The starting design was an antibody Fv modelled against the toxin CcdB from Sulfitobacter, with its heavy (VH) and light (VL) variable domains resting across a surface of strands, loops and short helical stretches.

The target sequence was: MSKYNLHPTQVEGEYLLDVQTDLLDVQSTRMMVPVLPQAAVPNAVRSLHPAFDMDGKMFVMATHLMGAVPKAALRPPIRNFAEHGDQITRALDFLFQGY

The starting design was: VH: QVQLQQSDAELVKPGASVKISCKASGYTFTDYAMHWAKQKPEQGLEWIGYIVPKDGSTKYNEKFKGKATLTADKSSSTAYMQLNSLTSEDSAVYFCKRDDLRHWGQGTTLTVSS VL: DIQMTQSPASLSVSVGETVTITCRASENLYNLVAWYQQKQGKSPQLLVYAASNLADGVPSRFSGSGSGTQYSLKINSLQSEDFGSYYCQHTPLLVLTFGGGTRLEIK

The two are predicted to dock like this:
Amino acid sequence: MSKYNLHPTQVEGEYLLDVQTDLLDVQSTRMMVPVLPQAAVPNAVRSLHPAFDMDGKMFVMATHLMGAVPKAALRPPIRNFAEHGDQITRALDFLFQGY
Amino acid sequence: QVQLQQSDAELVKPGASVKISCKASGYTFTDYAMHWAKQKPEQGLEWIGYIVPKDGSTKYNEKFKGKATLTADKSSSTAYMQLNSLTSEDSAVYFCKRDDLRHWGQGTTLTVSS
Amino acid sequence: DIQMTQSPASLSVSVGETVTITCRASENLYNLVAWYQQKQGKSPQLLVYAASNLADGVPSRFSGSGSGTQYSLKINSLQSEDFGSYYCQHTPLLVLTFGGGTRLEIK
């Protein structure tokens, strides 16, 4: 199960969140959203940039920075955000539909 | 200890091709993408692209499409960059860089001279 | 495409002086900025990551700061080993973008 996996990057404290359906897992890429420390996104829009507590630190889904990343280039995931799926889906709906 | 060992300096004629190697050791080669960068004398760094050794996926800076071809050999843990149709503008130091913040190869100097 | 402009392009200074190098971007970099030092004939070495975090083993006279579209590297009380070139870097979704570099020379 790849959807909602949270992948670390080369930068400590930066992550990539997989927001792509598992029904499209045959493609070579996954649609990823940067998840950044809250301080890096000071003008966050609550509906677009949901915040998550990870081990006592606050992180923000930078939904507008979404992009495709080759699956083979992703580091192993450290957790899965399925428990936040409704929040994530609302942010994606806001990005694409405005509501 | 992570090491990226690049091939020796090259002196080549205009119009030729060259293949620069970057041999990785001290980590699992297929776990990280490998970047390549160009640095002309007294100038800045330019990103060329990356290769993902696990499946051969590549991404290129548009400026280097058709100029550079990136490949990887998993059995020898070696990444390669081929540069085609060389001109004096290709004279530079070329670096491989693991997809992390710290690990660079030592650089390979390419001189294109008639 | 993100454009990154470093200033100054070169600088002549004396040992003991304080230097500030600036990296400006065409859009918000979300603090995903690294700074590298490169000595002549050597590969770049990491100084700062995530805009303000000092890499292990880097002297405390180096510091990074900034947010949004402007980031700075500061060198307090310059030492002779600090002369060389400096680069900022941004890496969105595995793509690398470098600033144009700053050459720091002995006056």

Numbering runs sequentially along each chain, and residues without a VH or VL label belong to the target. All structures were computed, and every effect on binding was judged from the predicted interface, not measured.

VH Y50 lay against P70, while VH V52, VH K54 and VH D55 gathered around A72. In CDR-H3, VH D99 made a backbone hydrogen bond with R75, and VH L101 met the loop residues Q10 and V11. VL Y30 sat among L36, V41, H64 and L65, with VL N31 against A40 and VL L32 against E14 and L36. CDR-L3 stretched from Q10 to G67, V69 and A73.

The first variant, VL L32F, placed an aromatic ring where the CDR-L1 leucine had touched E14 and L36. Predicted affinity fell sharply, and the starting design remained the current lead. The complex could no longer be modelled with confidence, so there were no new contacts to interpret. The larger, more rigid side chain may not have fitted the space.

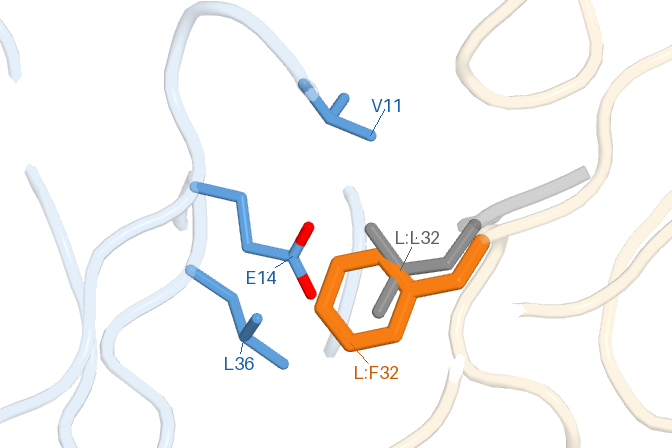
VL L32F is shown with target V11, E14 and L36, with the old side chain in gray, the new one in orange and the target's residues in blue. In every panel, a dashed line is a polar contact in that particular model; the text follows the consensus of the predictions, so the two can differ.

VL T91Y replaced a small CDR-L3 residue that had rested against Q10. The modelled interface improved greatly, and this variant became the current lead. The tyrosine lay against V11 and E14 and hydrogen-bonded to E14, suggesting that it had the reach to cover a nonpolar side chain while offering its hydroxyl to a carboxylate. Elsewhere, VL Y49 met V11 and VH V52 met P70, while VL Y30 and VL L32 drew away from L36, and VL L93 from G67.

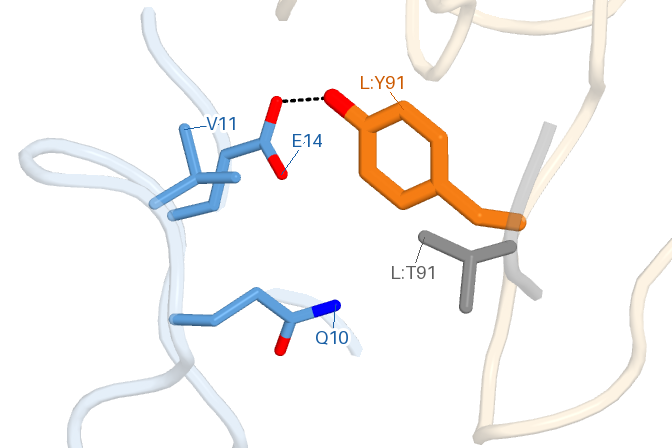
VL T91Y is shown with target Q10, V11 and E14.

In CDR-L2, VL N53K changed an asparagine that had no consistent contact with the target. Predicted affinity was essentially unchanged, and the mutation was not kept. The lysine hydrogen-bonded to the backbone of E12, and VL Y30 regained L36. A bond from a flexible side chain at the rim probably offered little over its interactions with water.

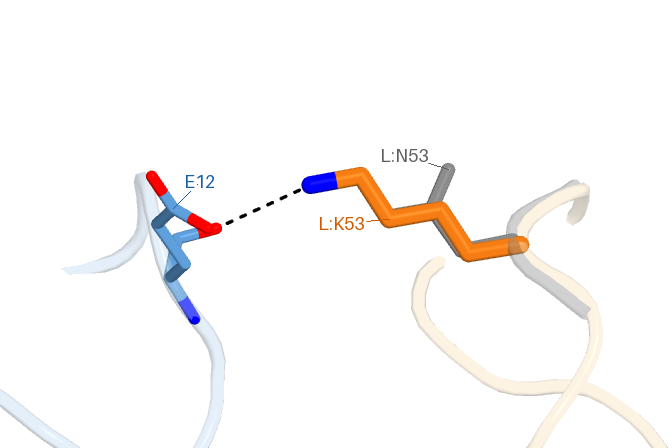
VL N53K is shown with target E12.

VH L101D put a carboxylate in place of the CDR-H3 leucine, which leaned on Q10 in the current lead. This mutation was expected to reduce affinity severely. The aspartate only grazed Q10, although VL L93 recovered its contact with G67. The likely costs were lost packing and a negative charge brought toward a loop that already carried E12 and E14.

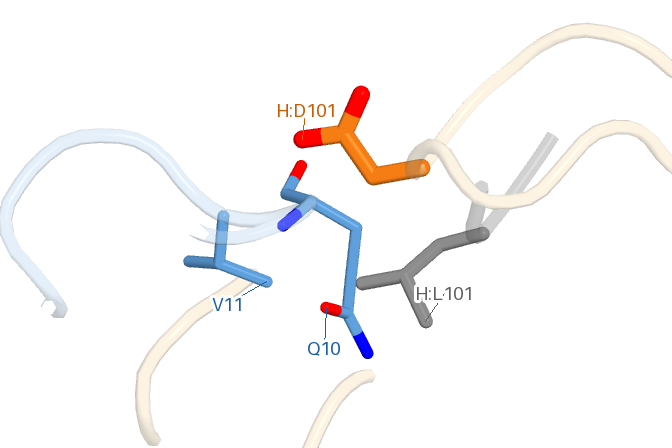
VH L101D is shown with target Q10 and V11.

The next variant combined VH A33P, VH R102K and VL L94F. Neither VH residue had engaged the target consistently, and VL L94 had only brushed V69 and A73. Predicted affinity was higher, and all three mutations entered the current lead. VH P33 now rested on A73, VL F94 sat firmly against V69 and A73, and VH K102 still made no lasting contact. Fuller coverage of this small hydrophobic patch was a plausible reason, but the individual contributions were not separated.

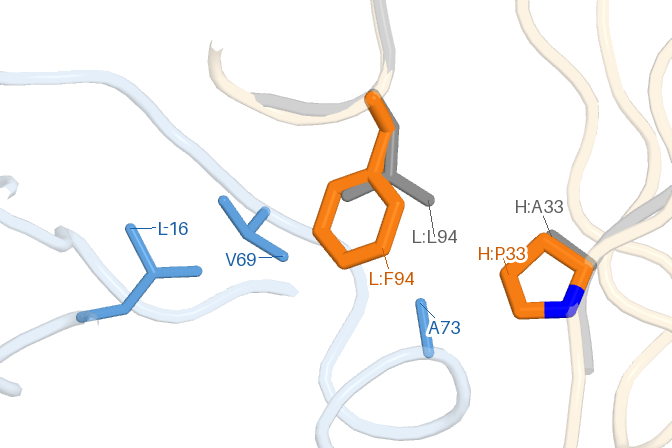
VL L94F and VH A33P are shown with target L16, V69 and A73.

VH D99N, VL Y91R and VL L93W were then made together. VH D99 had held R75 through a backbone hydrogen bond and a salt bridge, VL Y91 had engaged V11 and E14, and VL L93 had touched L16. The modelled interface deteriorated. VH N99 lost R75 and only skimmed Q10, whereas VL R91 kept V11 and formed a salt bridge with E14. VL W93 spread across L16, M32, P34, M66, G67 and V69, and VH S57 left P70. Losing the R75 interactions or the tyrosine may have outweighed the tryptophan's broad footprint, though no single mutation could be blamed.

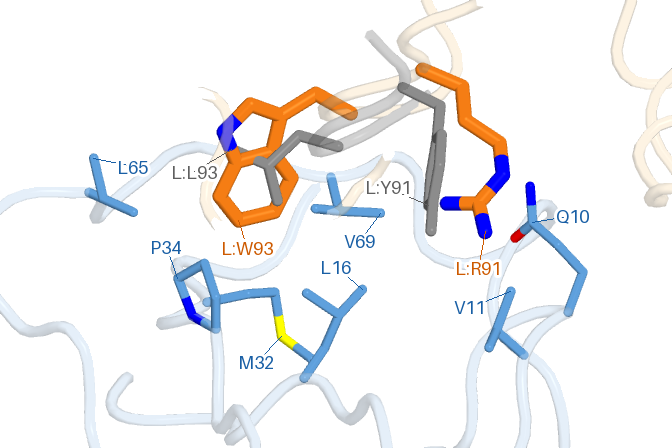
VL L93W and VL Y91R are shown with target residues including V11, L16, M32, P34 and V69.

Another variant carried VH D100G, VH L101R and VL Y91N. VH D100 had made glancing contact with Q10, VH L101 had covered Q10 and V11, and VL Y91 had spanned V11 and E14. Predicted affinity was much lower. VH G100 still brushed Q10, VH R101 kept only V11, and VL N91 had no stable partner. VH Y32 picked up Q10, but the backbone bond between VH D99 and R75 disappeared. The asparagine was probably too short to stand in for tyrosine, and the glycine may also have loosened CDR-H3.

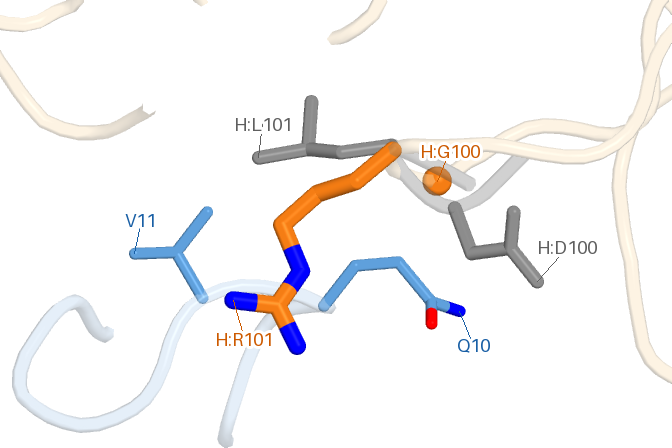
VH L101R and VH D100G are shown with target Q10 and V11.

VH Y50F, VH L101F and VL Y91R altered, respectively, a contact with P70, the packing against Q10 and V11, and the tyrosine's hold on V11 and E14. Together they were expected to reduce affinity greatly. Both phenylalanines kept their predecessors' partners, and VH F101 added a backbone hydrogen bond with Q10. VL R91, however, lay against Q10, this time without a salt bridge to E14. The VH D99 backbone bond to R75 and the VL Y49 contact with V11 were lost, and VL L93 shifted from L16 to G67 and V69. These changes hinted that arginine was an unreliable substitute for tyrosine, without clearing the other two mutations.

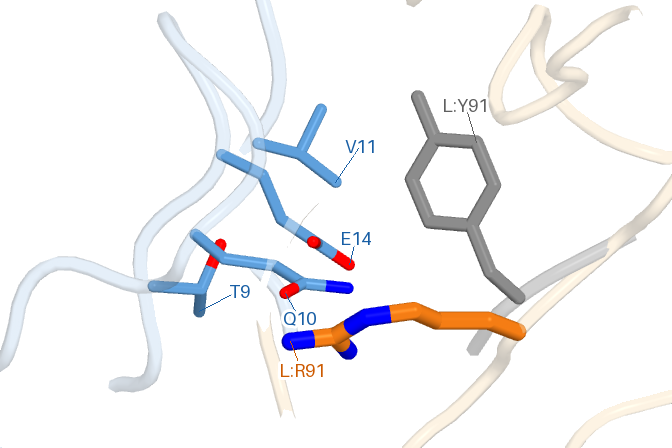
VL Y91R is shown with target T9, Q10, V11 and E14.

On its own, VH L101P exchanged the leucine over Q10 and V11 for a compact ring. Predicted affinity held about level, and the current lead kept its leucine. The proline retained Q10 but not V11. Set beside the aspartate result, this suggested that a nonpolar residue packing against Q10 mattered more here than leucine's exact shape.

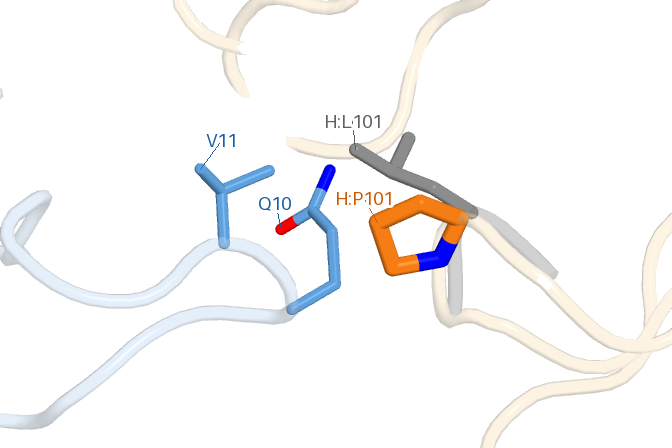
VH L101P is shown with target Q10 and V11.

VL Y30E replaced the CDR-L1 tyrosine that nestled against V41, H64 and L65 and hydrogen-bonded to H64. The modelled interface deteriorated drastically. No reliable binding arrangement emerged, so the reason could only be inferred from the original site, where a charged side chain would have been a poor match for the valine and leucine around the ring.

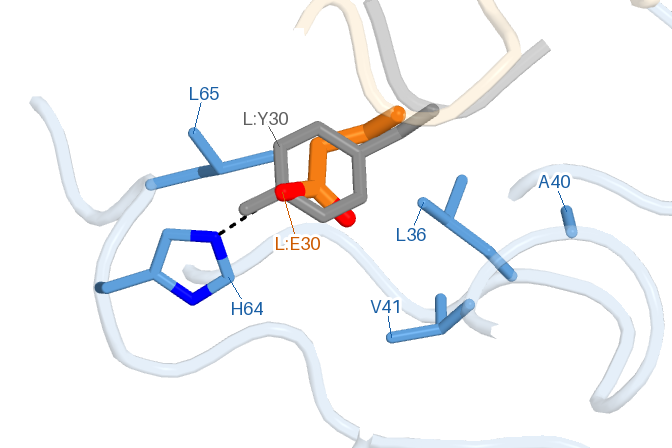
VL Y30E is shown with target L36, A40, V41, H64 and L65.

VL F94Y added a hydroxyl to the ring lying on V69 and A73. There was no appreciable change in predicted affinity, and the phenylalanine stayed. The tyrosine preserved both contacts and hydrogen-bonded to the backbone of A73, while VH S57 lost touch with P70. The new bond may only have repaid the cost of taking the hydroxyl out of water.

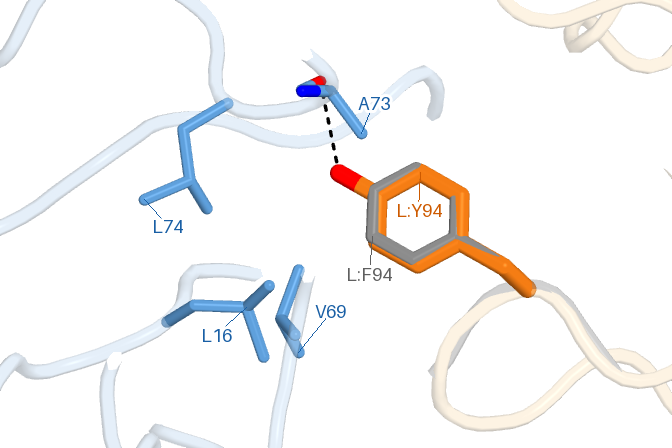
VL F94Y is shown with target L16, V69, A73 and L74.

VL Y91T restored the starting threonine where tyrosine had covered V11 and bonded to E14. Predicted affinity fell. The threonine made only faint contact with Q10 and V11. VL Y49 traded V11 for a hydrogen bond to E12, VL L32 regained L36, and VH S57 left P70. This single reversal supported the idea that the tyrosine's reach to V11 and E14 still mattered after other positions had changed.

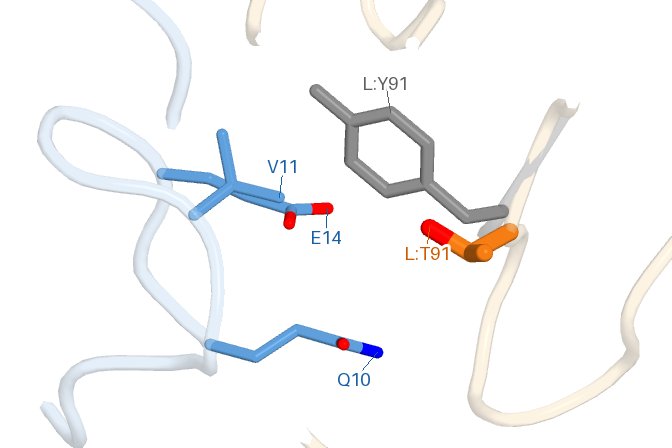
VL Y91T is shown with target Q10, V11 and E14.

VL Y30F removed just the hydroxyl from the tyrosine that touched V41, H64 and L65. Predicted affinity was lower than for the current lead. The ring kept all of those neighbours, but the hydrogen bond to H64 was gone, making that bond the likeliest source of the difference.

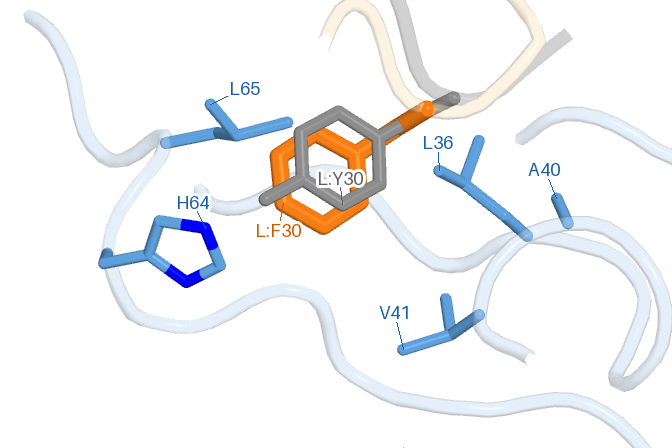
VL Y30F is shown with target L36, A40, V41, H64 and L65.

VL Y30L offered the same site, between V41, H64 and L65, a branched aliphatic side chain. The mutation was expected to reduce affinity. Leucine maintained those contacts and also reached L36, but could not hydrogen-bond to H64. Taken together, the substitutions at VL Y30 suggested that nonpolar bulk maintained the fit and that the hydroxyl added to it.

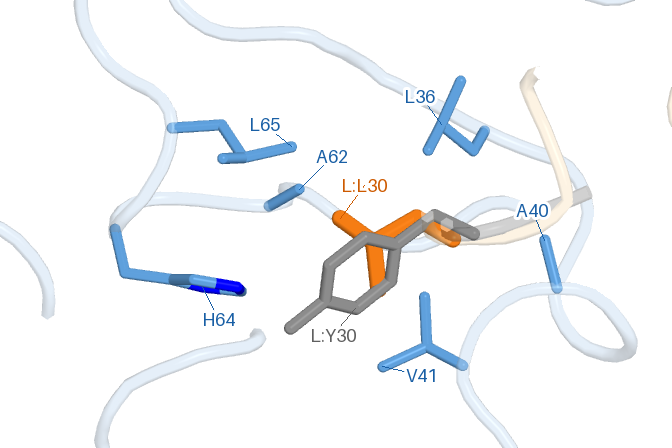
VL Y30L is shown with target residues including L36, V41, H64 and L65.

A further variant joined VH L101Q, VL L93Q and VL F94Y. VH L101 had contacted Q10 and V11, VL L93 had touched L16, and VL F94 had lain on V69 and A73. The modelled interface deteriorated. VH Q101 held only V11, VL Q93 gave up L16 for a hydrogen bond to the backbone of L65, and VL Y94 kept its packing and again bonded to the backbone of A73. VH S57 lost P70. Because VL F94Y alone had been neutral, the cost probably came from making one or both leucines polar.

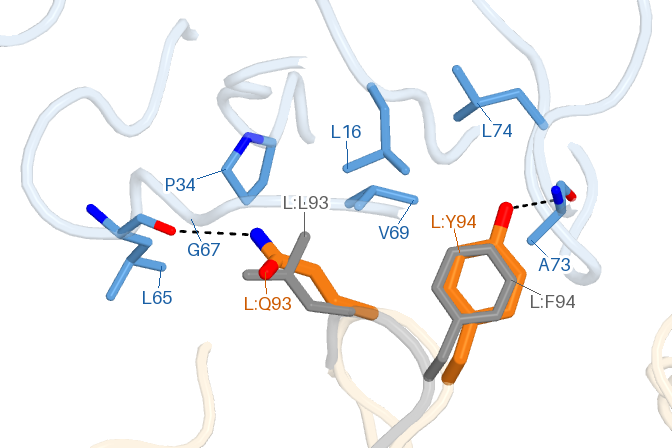
VL F94Y and VL L93Q are shown with target residues including L16, L65, V69 and A73.

VL P92L changed a CDR-L3 proline that had made no sustained contact with the target. Predicted affinity rose, and the variant became the current lead. The leucine itself only grazed P34, but VL L93 gained G67 and V69, and VL L32 regained L36. VL Y91 stopped packing against E14 while keeping its hydrogen bond. The leucine's own contact explained little, so removing the proline may have let the loop settle better against the target's strands.

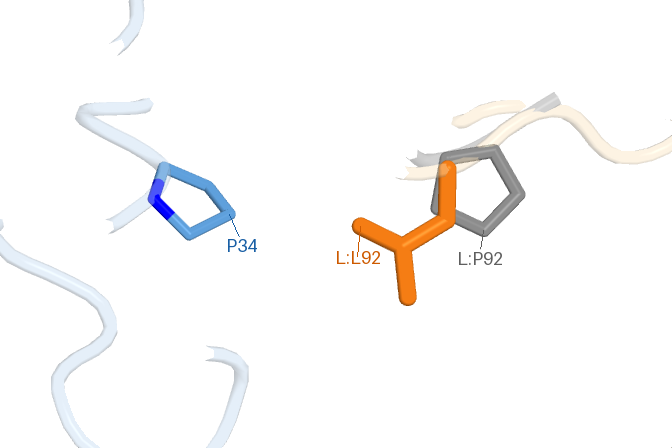
VL P92L is shown with target P34.

VH S57G, VL Y91E and VL L92F were introduced together. VH S57 had rested on P70, VL Y91 had touched V11 and bonded to E14, and VL L92 had skimmed P34. Predicted affinity was lower, and the current lead stood. The glycine lost P70, VL E91 placed its negative charge close to E14, and VL F92 met L65. VL Y30 gained L36, but VL Y49 left V11, and VH D100 and VH L101 lost their backbone hydrogen bonds with Q10. Charge repulsion was a plausible contributor, although it was not tested alone.

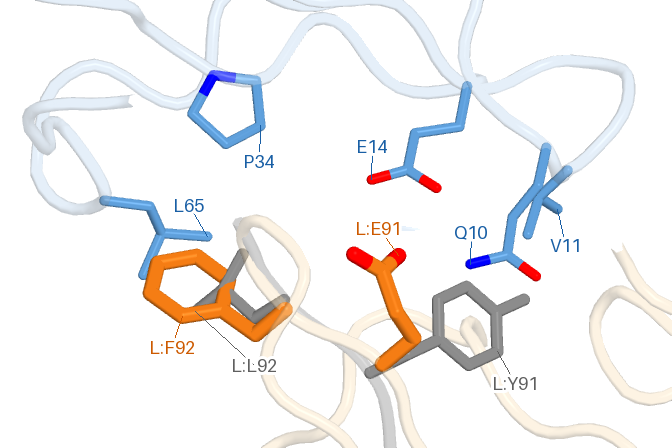
VL Y91E and VL L92F are shown with target Q10, V11, E14, P34 and L65.

The best design overall carried VH A33P, VH R102K, VL T91Y, VL P92L and VL L94F. Its interface was modelled with confidence, and its predicted affinity was far higher than that of the starting design.

Its sequence was: VH: QVQLQQSDAELVKPGASVKISCKASGYTFTDYPMHWAKQKPEQGLEWIGYIVPKDGSTKYNEKFKGKATLTADKSSSTAYMQLNSLTSEDSAVYFCKRDDLKHWGQGTTLTVSS VL: DIQMTQSPASLSVSVGETVTITCRASENLYNLVAWYQQKQGKSPQLLVYAASNLADGVPSRFSGSGSGTQYSLKINSLQSEDFGSYYCQHYLLFVLTFGGGTRLEIK

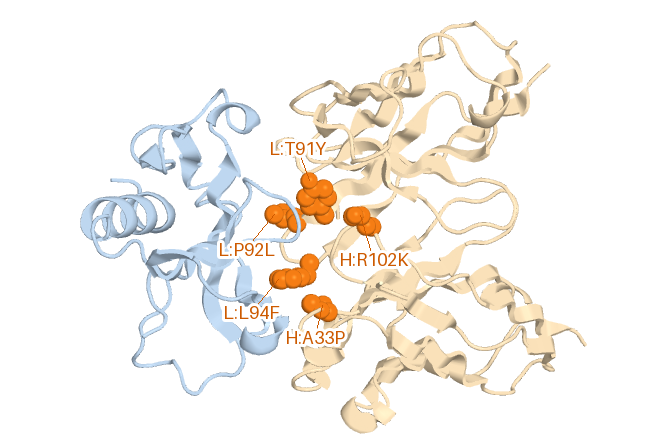
The whole final complex is shown with the target in pale blue, the binder in pale orange and the side chains that differ from the start as orange spheres.

The predictions most clearly favored two tyrosines that each combined packing with a hydrogen bond: VL Y30, against V41 and L65 and bonded to H64, and VL Y91, against V11 and bonded to E14. Around them, they favored leucine at VL 32, leucine over proline at VL 92, and a nonpolar residue such as leucine or proline at VH 101 beside Q10. Evidence from combined mutations also supported covering V69 and A73 with an aromatic ring at VL 94 and proline at VH 33. The best design kept VL L93 on L16, G67 and V69, CDR-H2 over P70 and A72, and CDR-H3 backbone bonds with Q10 and R75, though these were not tested individually.

The predictions disfavored acidic residues at VL 30 and VH 101, and probably at VL 91, along with phenylalanine at VL 32 and the loss of either key tyrosine. Extra hydrogen bonds from VL 53 or VL 94 brought no predicted gain. Overall, they favored close nonpolar coverage of this surface, with tyrosine hydroxyls placed at H64 and E14.